A glutamate projects from one strand of the target, a DUF1344 domain-containing protein from Aminobacter, offering its charged side chain and its backbone for hydrogen bonds. Beside it run largely nonpolar strands, bordered by loops that carry a proline, a second glutamate and an arginine. The binder is a 125-residue nanobody, numbered sequentially along its chain.

Target: MRTLIITLAASLLSGSAWSASVEGVVKEYIRHTQVIVLIDGNLYAVPLDVAIPTELEPGAQVLITTDGRDATKVTAVALARK

Starting binder: QVQLVESGGGLVQTGGSLRLSCAASGRTISNYIMGWFRQAPGKEREFVSSISRSGGLTFYANSVKGRFTISRDNAKNTVYLQMNSLKAEDTAVYYCAAARFVSGYVDDPENYDYWGQGTQVTVSS

Structure prediction before any mutation:
Amino acid sequence: MRTLIITLAASLLSGSAWSASVEGVVKEYIRHTQVIVLIDGNLYAVPLDVAIPTELEPGAQVLITTDGRDATKVTAVALARK
Amino acid sequence: QVQLVESGGGLVQTGGSLRLSCAASGRTISNYIMGWFRQAPGKEREFVSSISRSGGLTFYANSVKGRFTISRDNAKNTVYLQMNSLKAEDTAVYYCAAARFVSGYVDDPENYDYWGQGTQVTVSS
Repeated sequence: MRTLIITLAASLLSGSAWSASVEGVVKEYIRHTQVIVLIDGNLYAVPLDVAIPTELEPGAQVLITTDGRDATKVTAVALARK
Repeated sequence: QVQLVESGGGLVQTGGSLRLSCAASGRTISNYIMGWFRQAPGKEREFVSSISRSGGLTFYANSVKGRFTISRDNAKNTVYLQMNSLKAEDTAVYYCAAARFVSGYVDDPENYDYWGQGTQVTVSS
């Protein structure tokens, strides 16, 4: 109880932008539109100003960070180095 | 603030096994990506393994794939590293780390906000 409340209050009081995390395995990366398709069928369009590691290929395990206010807005992509 | 405390290190023979634990306090780790790093004397800290918030994704350095297994128990606020088939090159201080979010590469220590004090693992031949 206390720990969860403190965590939530600290996040809100800091004024930090909200962010969410998506975990998945890449089914396909559509390079010309910069769309990541995950095995679960969900699609994530990656803005041009967000860096994409070169290892983004089918089968890669990926962590996608989205804006907490807009789950369609990708703000970061992370994966394991080869 | 998250405080991380590693345990389970020690002296073990080549081919042996150890299980490291990382107990967290201050906050629940359910919203954190958790990782293990290690540092041998005179060497830079290197990535060992990390596990996503849900535990659904696990990442391993090539040098430990197939030998080490990371896991988490969010109800116990604890992360584990099962180390099998230990080799002399696994000798190091092992650190637990926590990150709210990661960008670029999961093996980059700059992504991790909280770190434990470390536990020594020594593998003798």

Nothing here is measured in a lab: the structures are predicted, and each outcome reflects a computed assessment of the interface.

At the start, the binder's CDR2 loop gathers around that first glutamate, the target's Glu23. CDR3 makes backbone hydrogen bonds to the target's Val77 and Leu79 and reaches its Glu55 and Arg81. Every swap is made in the binder and judged against the current lead, initially this starting design.

## Trial 1: Val106

The V106L variant is one to drop, with far weaker predicted binding. The binder's Val106 pairs its backbone with the target's Leu79 and rests against Leu79 and Ala80. With leucine, the complex cannot be placed reliably, so there are no new contacts to read. Valine branches close to the backbone and favors an extended strand, which may suit this pairing better than the longer leucine.

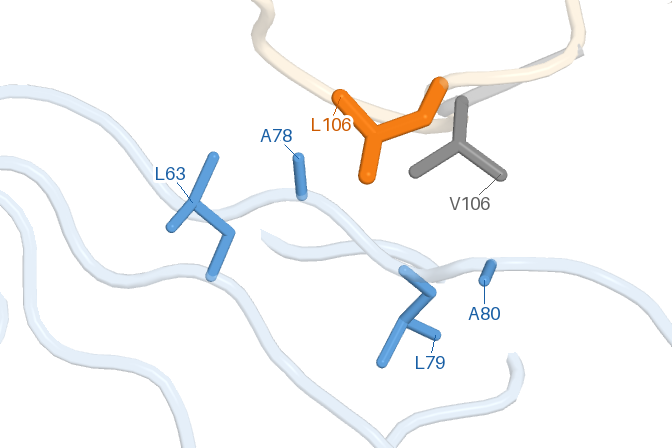
V106L near the target's Leu79 and Ala80, with the old side chain gray, the new one orange and target residues blue. Here and below, any dashes link polar atoms that lie close in one sampled model; the text follows the consensus of the predictions, so the two can differ.

## Trial 2: Ser54 and Phe101

Introduced together, S54N+F101A are a setback for predicted binding. In the lead, Ser54 hydrogen-bonds to the target's Glu23 through both backbone and side chain, while Phe101 covers the target's Ser19 and Thr65. The variant's position is uncertain. Asparagine may fit the glutamate less well, or alanine may leave too little surface, but the pair cannot tell us which.

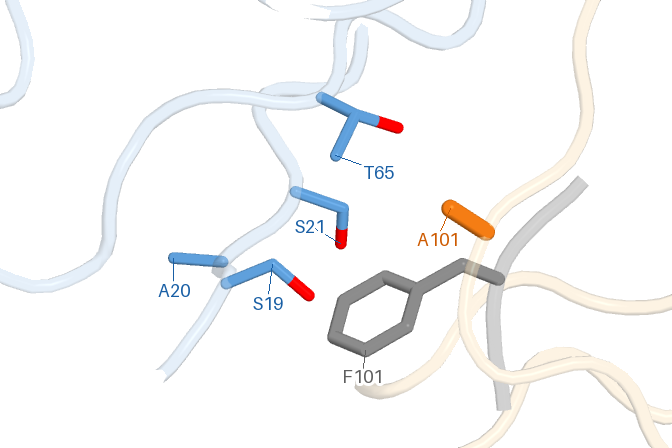
F101A beside the target's Ser19, Ala20, Ser21 and Thr65.

## Trial 3: Leu57

With L57F in place, predicted binding is stronger than for the current lead. Leu57 in CDR2 touches the target's Glu23, Gly24 and Gln61; phenylalanine keeps these and adds Val25 and Leu63. Its neighbors give something up: the binder's Thr58 loses a backbone hydrogen bond to Gln61, and Phe59 loses touch with Gln61 and Leu63. A broad ring spread over this nonpolar patch apparently outweighs those losses. L57F is carried forward.

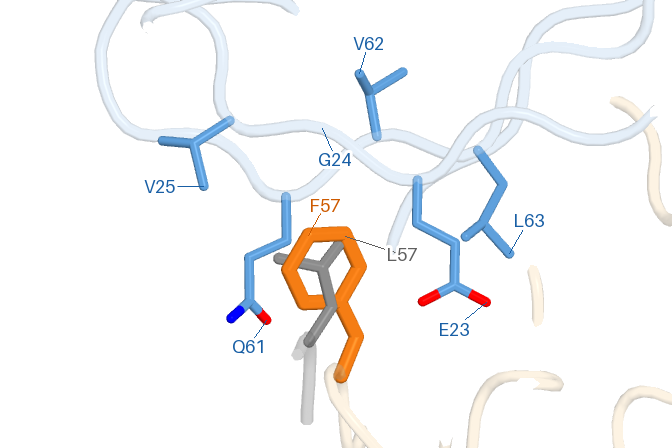
L57F among the target's Glu23, Gly24, Val25, Gln61 and Leu63.

## Trial 4: Ser54 and Tyr105

The S54A+Y105P variant is a discard, expected to bind far worse. The lead's Tyr105 lies against the target's Pro53, Glu55 and Arg81 and hydrogen-bonds to Glu55. Proline removes its ring and hydroxyl and constrains the backbone, while alanine removes the hydroxyl that Ser54 offers the target's Glu23. No dependable arrangement emerges, and either loss could be responsible.

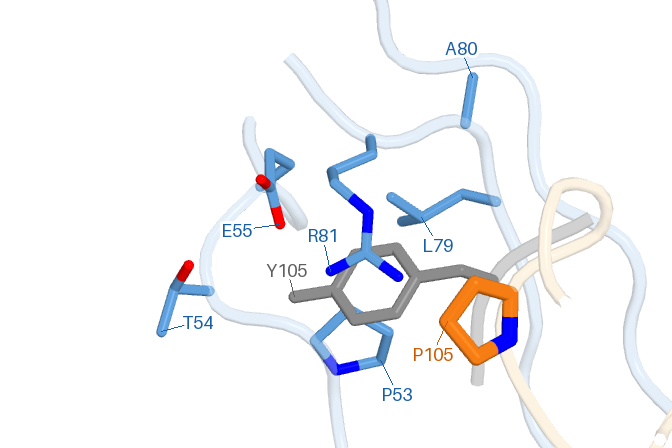
Y105P, overlaid on the earlier design's pose, by the target's Pro53, Glu55, Leu79 and Arg81.

## Trial 5: Ser52 and Gly56

In this binder, S52R+G56D is a major setback for modelled binding. The binder's Ser52 sits against the target's Glu23 and hydrogen-bonds to it, while Gly56 only grazes Glu23 and Gln61. The variant does not settle into a clear position. Arginine could complement glutamate in principle, but may be too long for a serine's space, and the new aspartate could repel Glu23 or strain the loop.

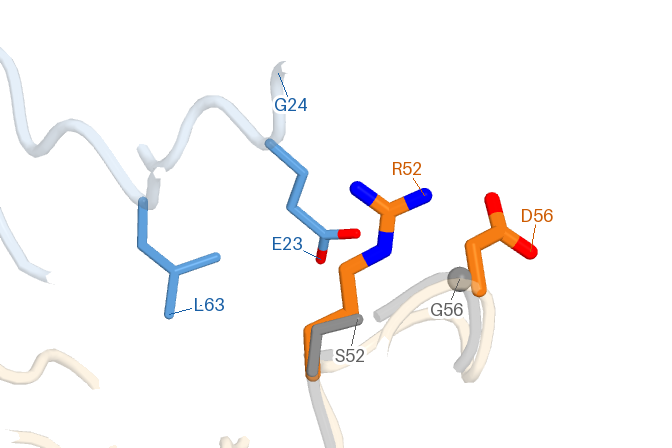
S52R+G56D, overlaid on the earlier design's pose, near the target's Glu23, Gly24 and Leu63.

## Trial 6: Arg27

With R27S in place, predicted binding is about the same as for the current lead. Neither arginine nor serine at this CDR1 position keeps any consistent contact with the target, which probably explains why losing a long, charged side chain matters so little. The lead retains Arg27.

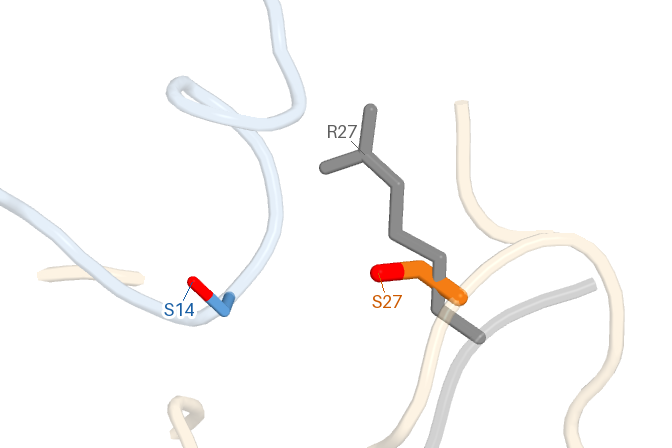
R27S with the target's Ser14.

## Trial 7: Tyr105

The Y105L variant is set aside, as its predicted binding is far weaker. This time the binder's tyrosine changes alone, and that is enough to leave the docking uncertain. Leucine is hydrophobic, but it cannot hydrogen-bond to the target's Glu55 or lay a flat face against Pro53 and Arg81. Nonpolar bulk alone seems insufficient here.

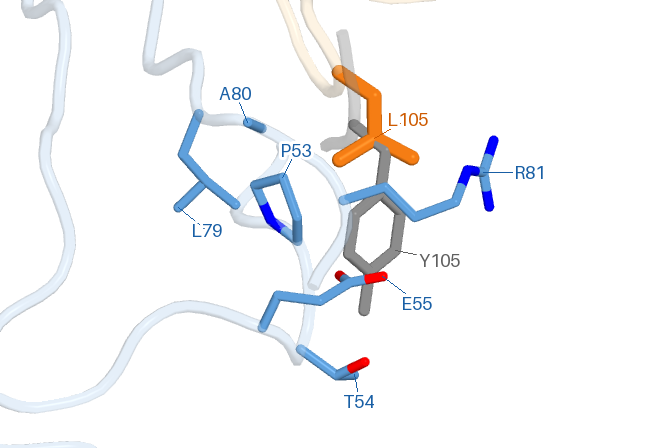
Y105L beside the target's Pro53, Glu55, Leu79 and Arg81.

## Trial 8: Phe59 and Asp107

Made together, F59I+D107N cost a great deal of predicted binding. In the lead, Phe59 touches the target's Ala80, and Asp107 forms a salt bridge with the target's Arg81. Asparagine keeps roughly the shape of aspartate without its charge, and isoleucine gives up the ring. The lost salt bridge is a plausible cause, but with two swaps and no trustworthy model of the complex, it remains a suspicion.

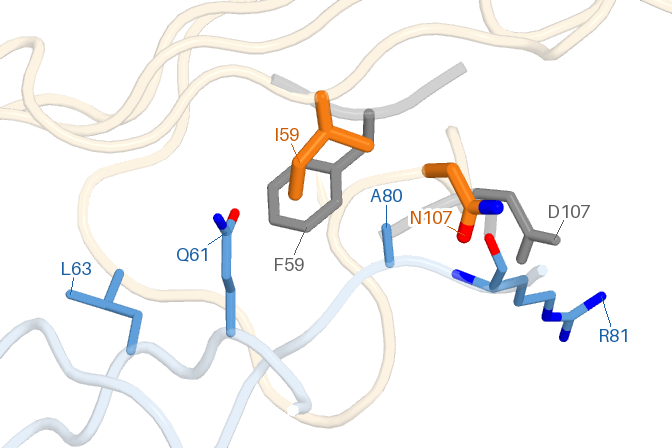
F59I+D107N near the target's Gln61, Leu63, Ala80 and Arg81.

## Trial 9: Ser52 and Tyr105

With S52G+Y105G in place, binding is expected to be far weaker than for the current lead. The binder loses the side chains that hydrogen-bond to the target's Glu23 and Glu55, and its placement becomes unreliable. Glycine also makes loops more flexible, so both CDR2 and CDR3 may hold their shapes less well.

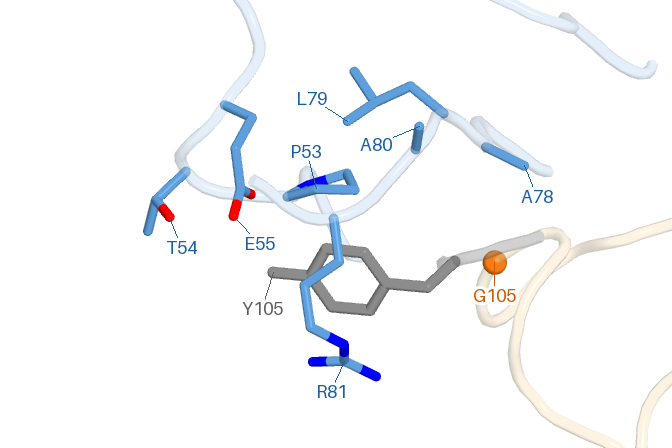
Y105G, overlaid on the earlier design's pose, by the target's Pro53, Glu55, Leu79 and Arg81.

## Trial 10: Phe57 and Tyr105

The F57H+Y105W variant is dropped, with much poorer computed binding. Both positions stay aromatic, yet no convincing complex forms in the prediction. Histidine is smaller and more polar than the phenylalanine covering the target's Val25 and Leu63. Tryptophan is bulkier than tyrosine and lacks its hydroxyl for the target's Glu55. Either mismatch could account for the result.

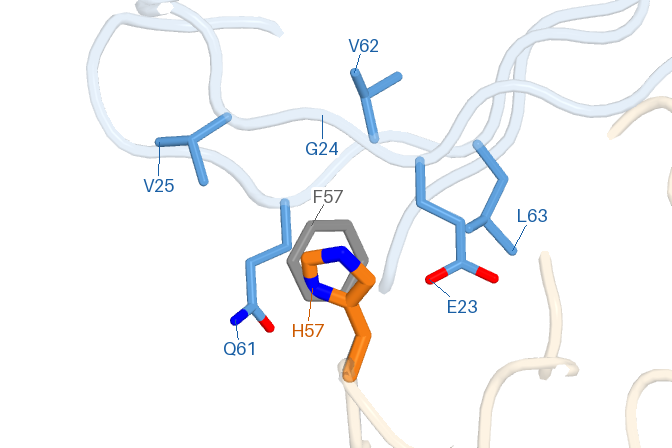
F57H, overlaid on the earlier design's pose, among the target's Glu23, Gly24, Val25, Gln61 and Leu63.

## Trial 11: Phe101 and Gly104

Introduced into CDR3, F101V+G104L is an improvement for predicted binding. The binder's Gly104 offers only backbone hydrogen bonds to the target's Val77 and Leu79. Leucine preserves them and adds side-chain contact with the target's Ala51, Ile52 and Pro53. Meanwhile, Val101 keeps the target's Thr65 but gives up Ser19, Ala20 and Ser21, which phenylalanine reaches in the lead, and the binder's Phe59 regains the target's Leu63.

Covering a nonpolar patch without disturbing the backbone pairing is an appealing explanation, though neither swap is tested alone. Both are carried forward.

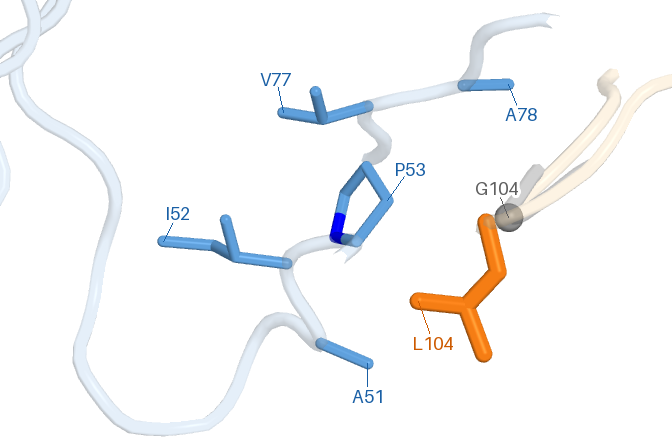
G104L beside the target's Ala51, Ile52, Pro53 and Val77.

## Trial 12: Ser52 and Ser103

With S52H+S103M in place, modelled binding falls far below that of the current lead. The binder's Ser103 only brushes the target's Ala76, Val77 and Ala78, but light contact need not mean there is room for methionine. Histidine, in turn, replaces the small hydroxyl partner of the target's Glu23 with a ring. The variant's position is unresolved, and crowding at either site is possible.

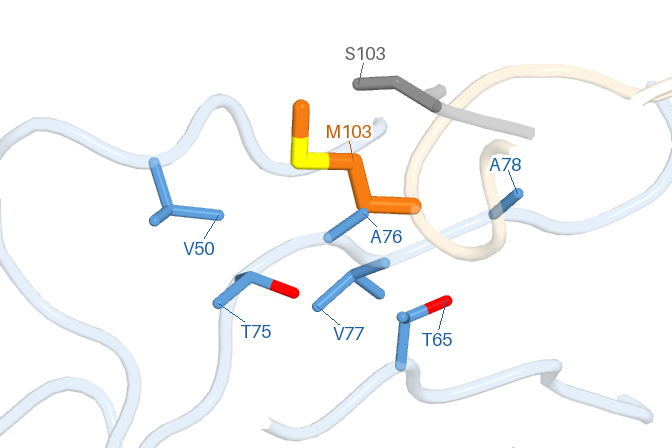
S103M, overlaid on the earlier design's pose, near the target's Thr65, Ala76, Val77 and Ala78.

## Trial 13: Val106

The V106Y variant is another to drop, predicted to bind far worse. As with leucine, the fit against the target's Leu79 and Ala80 gives way to an uncertain complex. Tyrosine is comfortable in strands, so strand preference alone cannot explain both results. More likely, the space beside this backbone pairing suits a compact side chain.

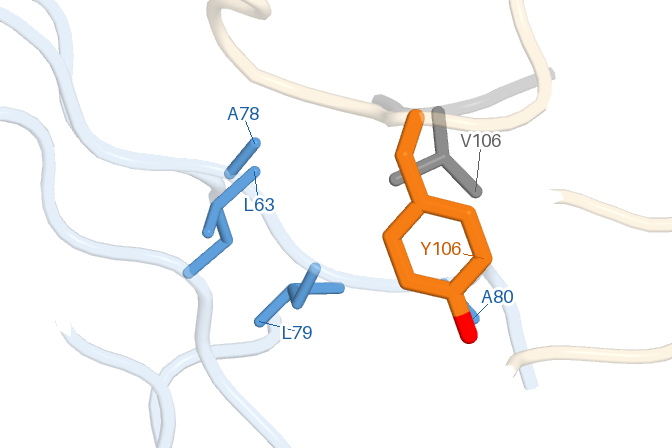
Val106 swapped for tyrosine (V106Y) near the target's Leu63, Ala78, Leu79 and Ala80.

## Trial 14: Arg53 and Phe57

Introduced into CDR2, R53F+F57Y is a large setback for predicted binding. Here the new contacts can be read. The binder's Phe53 touches the target's Ser21, as arginine does. Tyr57 keeps the target's Glu23, Gly24 and Gln61 but loses Val25 and Leu63, the very residues gained with L57F. Its hydroxyl may sit poorly on that nonpolar patch, although removing a positive charge near Glu23 could also contribute.

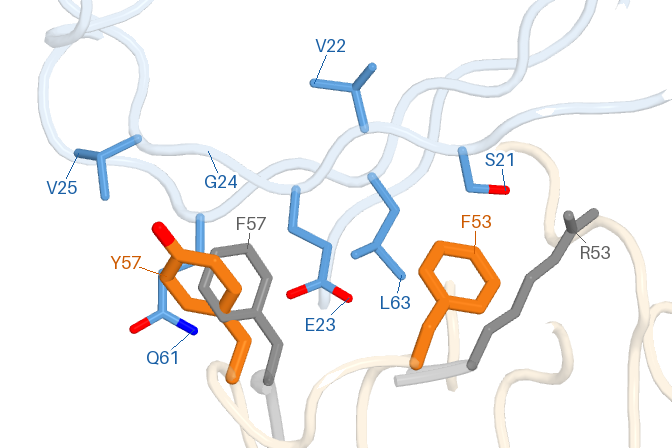
R53F+F57Y by the target's Ser21, Glu23, Val25, Gln61 and Leu63.

## Trial 15: Arg53 and Asn111

With R53K+N111Q in place, binding is predicted to be stronger than for the current lead. The lead's Arg53 simply rests against the target's Ser21. Lysine keeps that contact and the positive charge, adds a hydrogen bond to Ser21, and restores a backbone hydrogen bond to the target's Glu23 seen in the starting design. The binder's Ile33 in CDR1 also comes into contact with the target's Leu63.

Position 111 has no lasting contact with the target before or after. That makes lysine the likelier contributor, but an indirect effect of glutamine on CDR3 cannot be excluded. Both swaps are carried forward.

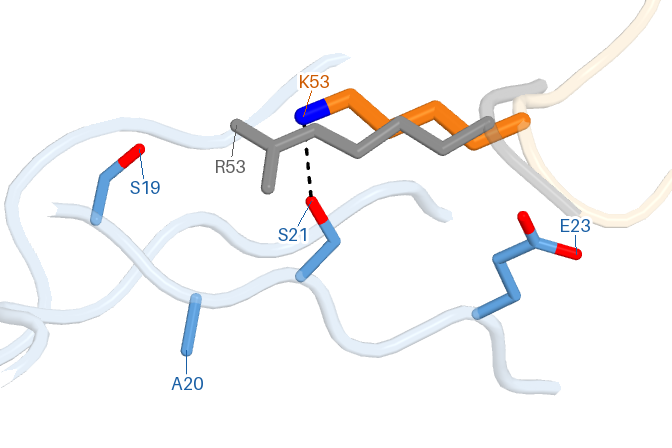
R53K beside the target's Ser19, Ala20, Ser21 and Glu23.

## Trial 16: Tyr105

The Y105Q variant is not kept, because its computed binding is far weaker. In this lead, Tyr105 touches the target's Pro53, Glu55, Leu79 and Arg81 and still hydrogen-bonds to Glu55. Glutamine can donate a hydrogen bond but has no ring, and the binder's placement becomes doubtful. Taken with the leucine result, this suggests that the site wants a flat surface and a polar tip together.

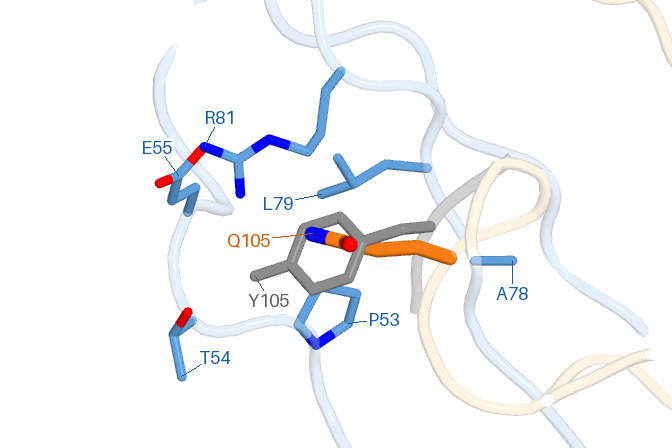
Y105Q among the target's Pro53, Glu55, Leu79 and Arg81.

## Trial 17: Asp107

Introduced on its own, D107G is a severe setback for predicted binding. Glycine removes the binder's salt bridge to the target's Arg81, and no reliable docking remains. Added loop flexibility may play a part, but both replacements tried here remove the negative charge, which points to the salt bridge.

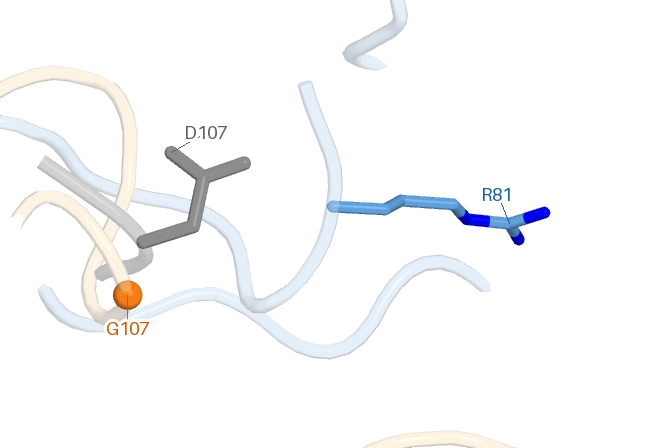
D107G with the target's Arg81.

## What this target wants

The best design overall comes from trial 15 and carries R53K+L57F+F101V+G104L+N111Q. Its interface is modelled with confidence, and its predicted binding is far better than that of the starting design.

Final binder: QVQLVESGGGLVQTGGSLRLSCAASGRTISNYIMGWFRQAPGKEREFVSSISKSGGFTFYANSVKGRFTISRDNAKNTVYLQMNSLKAEDTAVYYCAAARVVSLYVDDPEQYDYWGQGTQVTVSS

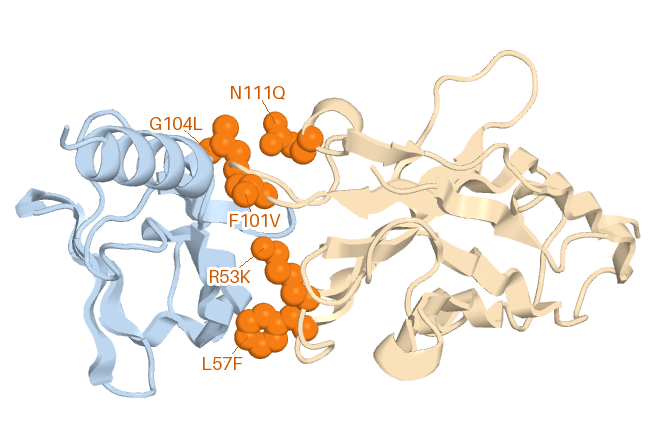
The final complex, with the target pale blue, the binder pale orange and side chains that differ from the start shown as orange spheres.

In CDR2, the predictions favor small hydroxyl side chains at binder positions 52 and 54, directed at the target's Glu23, although these serines are only ever changed alongside other residues. Lysine suits position 53, next to the target's Ser21. Position 57 does best with phenylalanine, which spreads over the target's Val25 and Leu63; the more polar rings appear only in paired swaps that fare poorly.

In CDR3, the predictions favor keeping the backbone of positions 104 and 106 paired with the target's Val77 and Leu79. Leucine at 104, introduced with valine at 101, also covers the target's Ala51, Ile52 and Pro53. The clearest preferences, each supported by single swaps, are tyrosine at 105 against the target's Pro53 and Glu55, compact valine at 106, and aspartate at 107 opposite the target's Arg81.

The changes to avoid, on these predictions, are replacing Tyr105, enlarging Val106 and removing the charge of Asp107, with bulk at position 52 also suspect. The designs that improve keep those anchors and add nonpolar contact or hydrogen bonds beside them.